Editing a nanobody against a LysM domain-containing protein

The target is a LysM domain-containing protein from Pseudonocardiaceae, possibly just one domain of it.

Target sequence: RQAPPAPAQQSAPVQQQQQQRSAPVQQQAAPAPVVVALPSSNPAGDYEIKAGDSLSKIADELKVEGGWAKLHELNKDFIPNADLIMPGMKIATK

Starting nanobody, numbered sequentially: QVQLQESGGGLVQPGGSLRLSCTASESISNLYYMGWYRQISGKERELVARIFSDDGGTDYSDSVKGRFTITRDNTKNTVYLQMNSLKRGDTAVYYCNAYKRMPGAFLEIWGQGTQVTVSS

Predicted complex (target, then binder):
């Protein structure tokens, strides 16, 4: 039972000595680009992706229980990124 | 290699406006889409808005519809996010993002992020 913290009152002069972890105002380099797989059609697909579709919009339109997350799960082997789908692909909705 | 350069972030009061810019190192007509994600502290990065290269179609998260507008200028290889009626809940690091088609793959590209802080 290690409830009591050590009382450390005299800390101001020494505790401050280096622990100015002031992050510099940031200039961080952008990450390197990453190669990612194309999404592909699900052979069991029953819905064709149209221009302007998202998994969220499709789930709302078809009233999929579980929403876009369910659609992504049903198609997880074909859609690695839920935001990256292409017109003409077929996806399973059930 | 394709790079994205962001600018325009900063501190603004609630109800204010900011405009973010993202310039690509190559023609944006060659990209599948460009857009913006944001990371609110303590949360996962989320899509804010995107614009598709082929037809100029746009997609917005529900939380920003009617307040944010994404546009593009192909001659400057730049995408803009006009953010109006900003709320404290819009405070986040905003990241520009794009996908470029490659043979058999996409190339996923991110900018460095720009801080937007909405505070009085």

All structures and outcomes here are computed, not measured, and real binding may differ.

Design 1. The starting nanobody is our baseline, the best design so far. Its Y32, in CDR1, lies against target L84 and M86 and hydrogen-bonds to the I85 backbone. Its Y99, in CDR3, touches target L84 and hydrogen-bonds to N81. What is the expected affinity change for Y32P+Y99W? Result: A large decrease. No reliable complex is predicted. Proline removes an aromatic contact and tryptophan adds bulk, so either could be responsible.

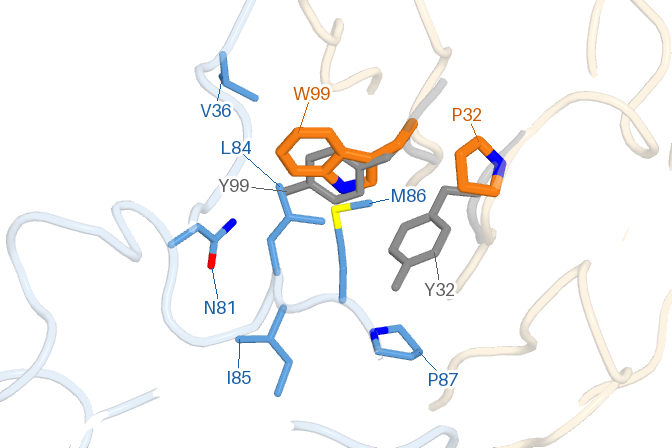
Y32P+Y99W overlaid on the baseline pose near target N81 and L84 to P87, with old side chains gray, new ones orange and target residues blue. Only one of the repeated predictions is pictured each time, with dashes for its possible hydrogen bonds; a bond that most other predictions lack is treated as absent in the text.

Design 2. Binder F52, in CDR2, has no steady contact with the target. Is predicted binding up, down or flat after F52Y? Result: Far down. One added hydroxyl leaves the placement of the nanobody uncertain, which the contacts do not explain.

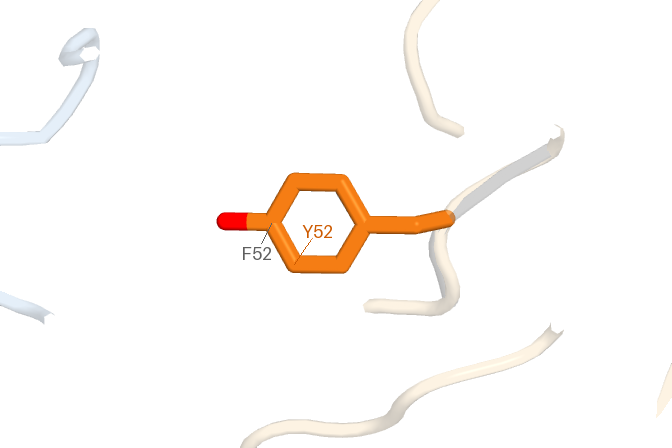
F52Y overlaid on the baseline pose, with no target residue close enough to draw.

Design 3. In the binder's CDR3, R101 grazes target M86 and G104 grazes target L38. Does R101G+G104A improve predicted binding over the baseline? Result: No, it declines sharply. The complex is no longer well defined. Moving a glycine from one position to another may change which shapes the loop can adopt.

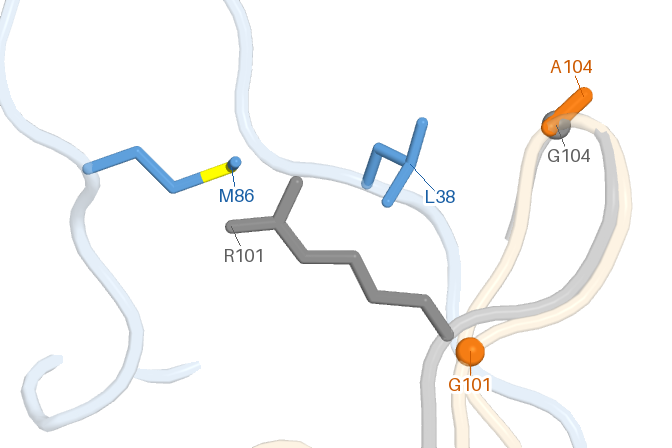
R101G+G104A beside target L38 and M86.

Design 4. Binder Y99 meets target N81 and L84, and R101 brushes M86. Further along CDR3, L107 rests on target P33 and V35, and I109 on P33. What does Y99F+R101Y+L107I+I109E do to the modelled strength of the complex? Result: Weakens it greatly. No dependable arrangement emerges. A charge facing the nonpolar P33 is one suspect among four.

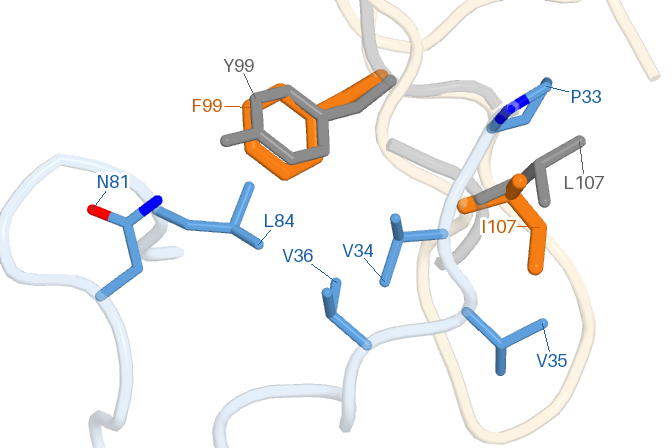
Y99F and L107I overlaid on the baseline pose near target P33 to V36, N81 and L84.

Design 5. Binder Y32 contacts target L84 to M86, and Y33 skims D83 and L84. Binder D59, in CDR2, forms a salt bridge with target K57, while L107 covers P33 and V35. How is Y32P+Y33F+D59Y+L107P predicted to fare against the baseline? Result: Far worse. The binding mode is unresolved. Two prolines restrict the backbone and the salt bridge loses its acid, but these effects cannot be separated.

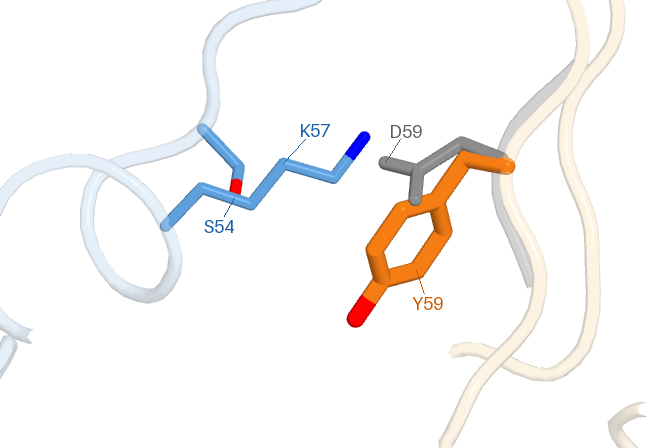
D59Y overlaid on the baseline pose beside target S54 and K57.

Design 6. Binder Y32 touches target L84 and M86 and bonds to the I85 backbone. With Y32L alone, would the nanobody be expected to hold on more firmly? Result: No, much less firmly. It finds no convincing position. Leucine is hydrophobic but lacks the flat ring and hydroxyl, which suggests that this site needs more than a greasy side chain.

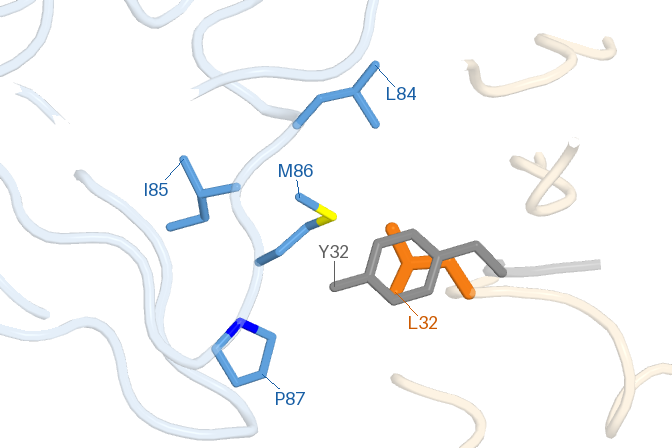
Y32L beside target L84, I85, M86 and P87.

Design 7. Binder R50, in CDR2, hydrogen-bonds to the target's D83 backbone, and D59 pairs with K57. Binder Y99 meets target N81 and L84, and L107 meets P33 and V35. What affinity change is expected for R50K+D59K+Y99S+L107N? Result: A steep decrease. The predicted docking is unreliable. Lysine at 59 could repel target K57, and two nonpolar contacts are handed to small polar residues.

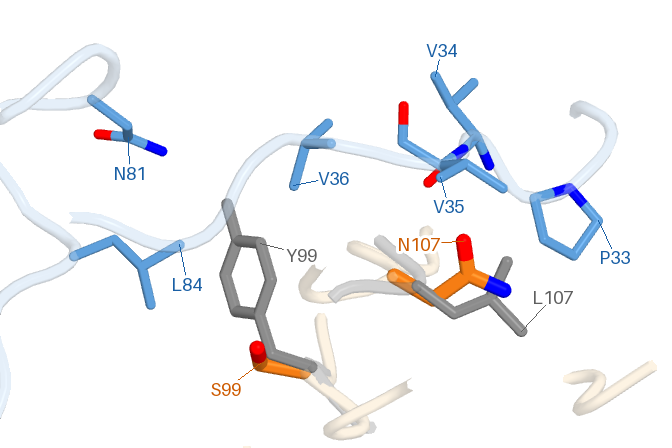
L107N and Y99S overlaid on the baseline pose near target P33 to V36, N81 and L84.

Design 8. Binder R101 makes only glancing contact with target M86. Up, down or flat: where does predicted binding go after R101L? Result: Flat. The leucine brushes target L38 instead, and binder E108 gains contact with target V34. Arginine's charge seems dispensable here. The edit is not kept.

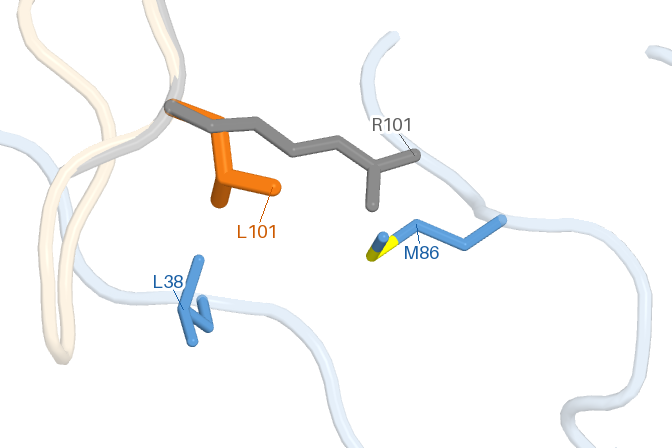
R101L beside target L38 and M86.

Design 9. Binder E108, in CDR3, pairs its backbone with that of target V34 and leans on V36. Is E108D predicted to bind better than the baseline? Result: No, far worse. The partners have no trustworthy fit. Aspartate keeps the charge but is one carbon shorter, so it probably offers V36 less nonpolar surface and may disturb the backbone pairing.

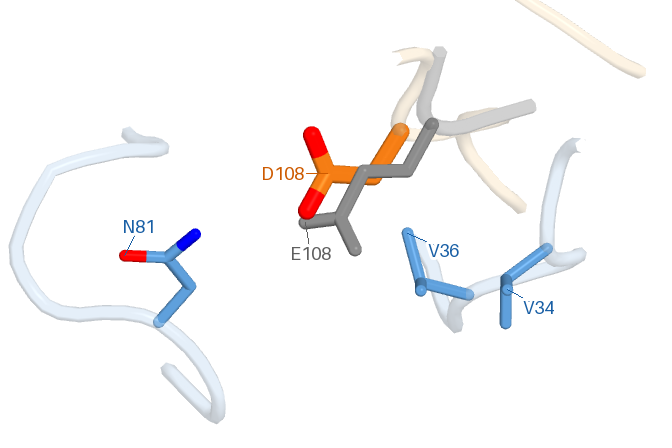
E108D overlaid on the baseline pose near target V34, V36 and N81.

Design 10. Binder Y99 hydrogen-bonds to target N81 and sits against L84. What does Y99L do to the computed strength of the complex? Result: Weakens it severely. No clear pose remains. Leucine cannot make that hydrogen bond, but it also differs in shape, so the cause stays open.

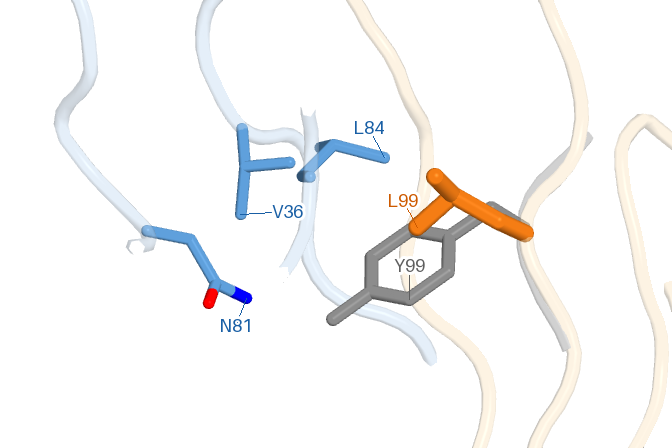
Y99L overlaid on the baseline pose near target V36, N81 and L84.

Design 11. In the binder's CDR1, Y33 skims target D83 and L84, and M34 has no steady contact. In CDR2, F52 has none either, and D55 grazes target A51. How does Y33A+M34V+F52Y+D55G fare in the prediction? Result: Much worse than the baseline. The interface is uncertain. F52Y was this damaging alone, so we learn little about its companions.

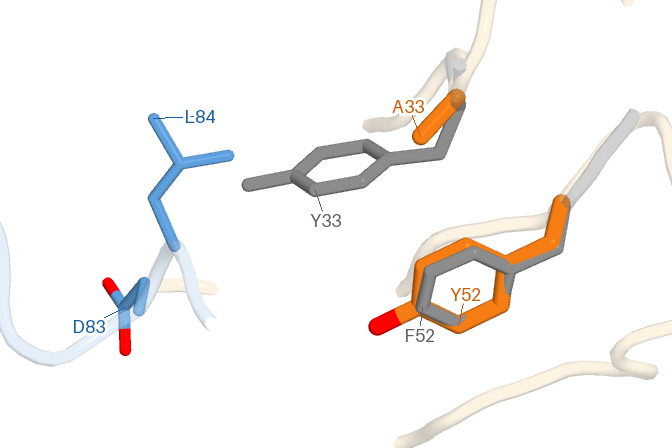
F52Y and Y33A overlaid on the baseline pose near target D83 and L84.

Design 12. Binder Y33 and R50 both reach target D83, and Y99 meets N81 and L84. Binder F106, in CDR3, pairs its backbone with target V36 and nestles among L38, P39, L84 and M86. Would Y33F+R50N+Y99N+F106P be expected to grip more firmly? Result: No, far less firmly. No credible complex forms in the model. F106P is a likely contributor, since proline has neither the aromatic ring nor a backbone NH to donate.

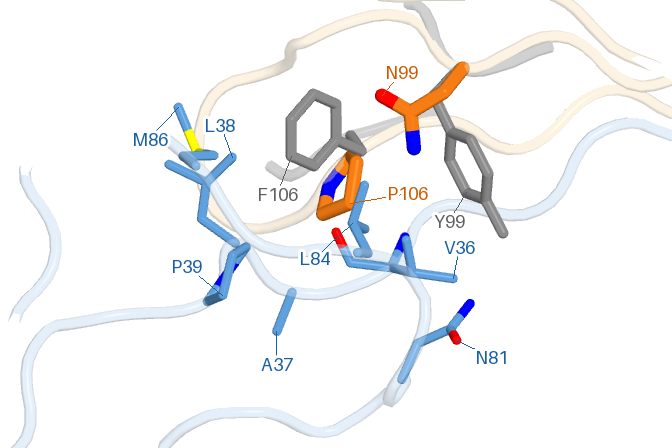
F106P and Y99N overlaid on the baseline pose near target V36 to P39, N81, L84 and M86.

Design 13. Binder Y33 lightly touches target D83 and L84. What is the expected affinity change for Y33F? Result: An increase. Phenylalanine makes the same light contacts, so they do not explain the gain, though the hydroxyl appears unnecessary. Y33F joins the baseline.

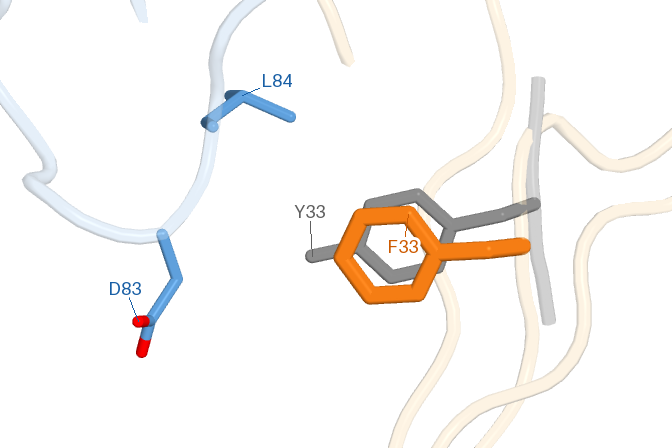
Y33F beside target D83 and L84.

Design 14. Binder F33 skims target D83 and L84, and Y99 meets N81 and L84. Binder R101 brushes target L38 and M86, and A105 brushes V35, V36 and L38. Is modelled binding up, down or flat after F33R+Y99T+R101I+A105Y? Result: Sharply down. The pose cannot be trusted. Tyrosine at 105 might crowd the target strand, though no edit is isolated.

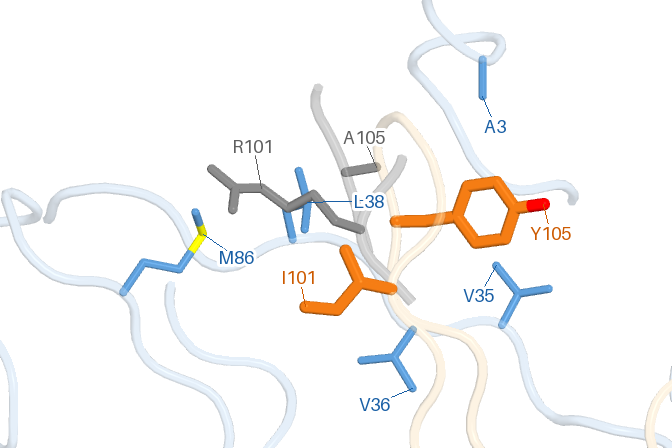
A105Y and R101I near target V35, V36, L38 and M86.

Design 15. Binder R50 bonds to the target's D83 backbone, Y99 meets N81 and L84, G104 grazes L38, and E108 lies along V34 and V36. Does R50N+Y99R+G104D+E108D improve predicted binding? Result: No, it falls a long way. The prediction settles on no firm arrangement. E108D alone did likewise, and new charges beside the target's leucines may add to the cost.

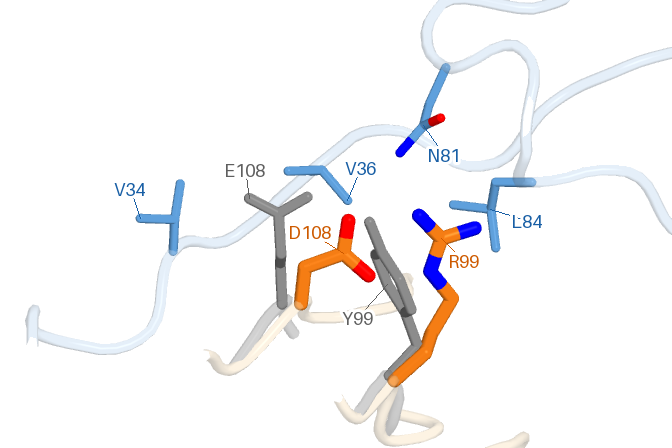
Y99R and E108D overlaid on the baseline pose near target V34, V36, N81 and L84.

Design 16. Binder Y99 bonds to target N81 and touches L84, while E108 pairs with the V34 backbone and touches V36. What does Y99I+E108I do to the predicted strength of the complex? Result: Strengthens it. Binder I99 keeps target L84 without the N81 bond, and I108 keeps the backbone pairing while contacting V34, V36 and L84. Binder Y95 gains target P31, while binder Y32, Y37 and L107 lose packing against target L84, D83 and V35, respectively. Isoleucine favors extended strands and plausibly suits this nonpolar patch, but neither edit can be credited alone. Both join the baseline.

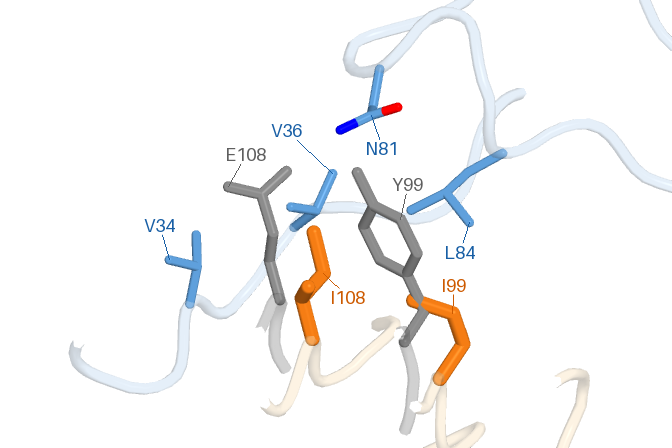
Y99I+E108I near target V34, V36, N81 and L84.

Design 17. Binder F33 now rests on target L84 and R101 on M86, while D55 and G57, in CDR2, have no steady contacts. How is F33R+D55G+G57I+R101L predicted to fare against the baseline? Result: Better. Binder R33 forms a salt bridge with target D83 and hydrogen-bonds to its backbone, and R50 trades its own backbone bond for a salt bridge to D83. Binder I57 reaches target A51, L101 covers L38 and M86, and G55 stays clear. Binder Y95 loses target P31, and binder D62 no longer sits near the like-charged target D60. Better charge pairing and added packing may both help, though the shares are unknown. All four edits are kept.

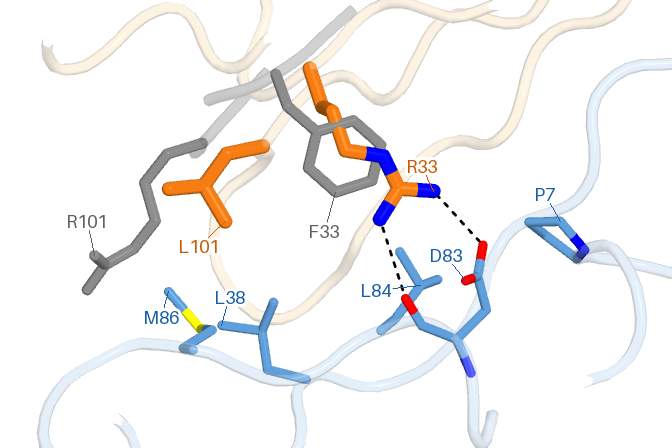
F33R and R101L near target L38, D83, L84 and M86.

Design 17 is the best overall, with a confidently modelled interface and far better predicted binding than the start.

Final sequence: QVQLQESGGGLVQPGGSLRLSCTASESISNLYRMGWYRQISGKERELVARIFSDGGITDYSDSVKGRFTITRDNTKNTVYLQMNSLKRGDTAVYYCNAIKLMPGAFLIIWGQGTQVTVSS

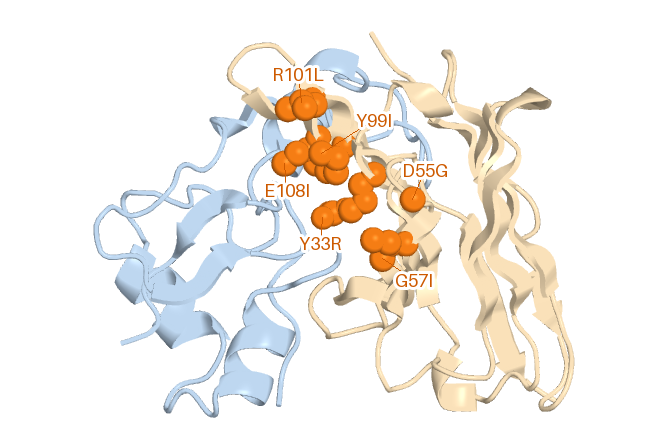
The whole final complex, with the target pale blue, the binder pale orange and side chains that differ from the start as orange spheres.

What does this target want? The predictions favor a CDR3 that runs alongside its strand, with binder I108, F106 and G104 pairing backbones with target V34, V36 and L38. They favor nonpolar side chains around target V36, L38, L84 and M86: the binder's F106 ring, isoleucines at 99 and 108 together, and leucine at 101, although that was neutral alone. Binder L107, W110 and Q112 extend the contact over target P33, P31 and A30.

The polar anchor is target D83, met by binder R33, R50 and Y37. Nearby, the predictions favor keeping binder Y32 for its bond to the target's I85 backbone, and F52, which ends up against target G52.

They argue against Y32L, F52Y, Y99L and E108D, each very costly alone, so even conservative edits deserve caution. Prolines at binder contact positions also look risky, although they appear only alongside other edits.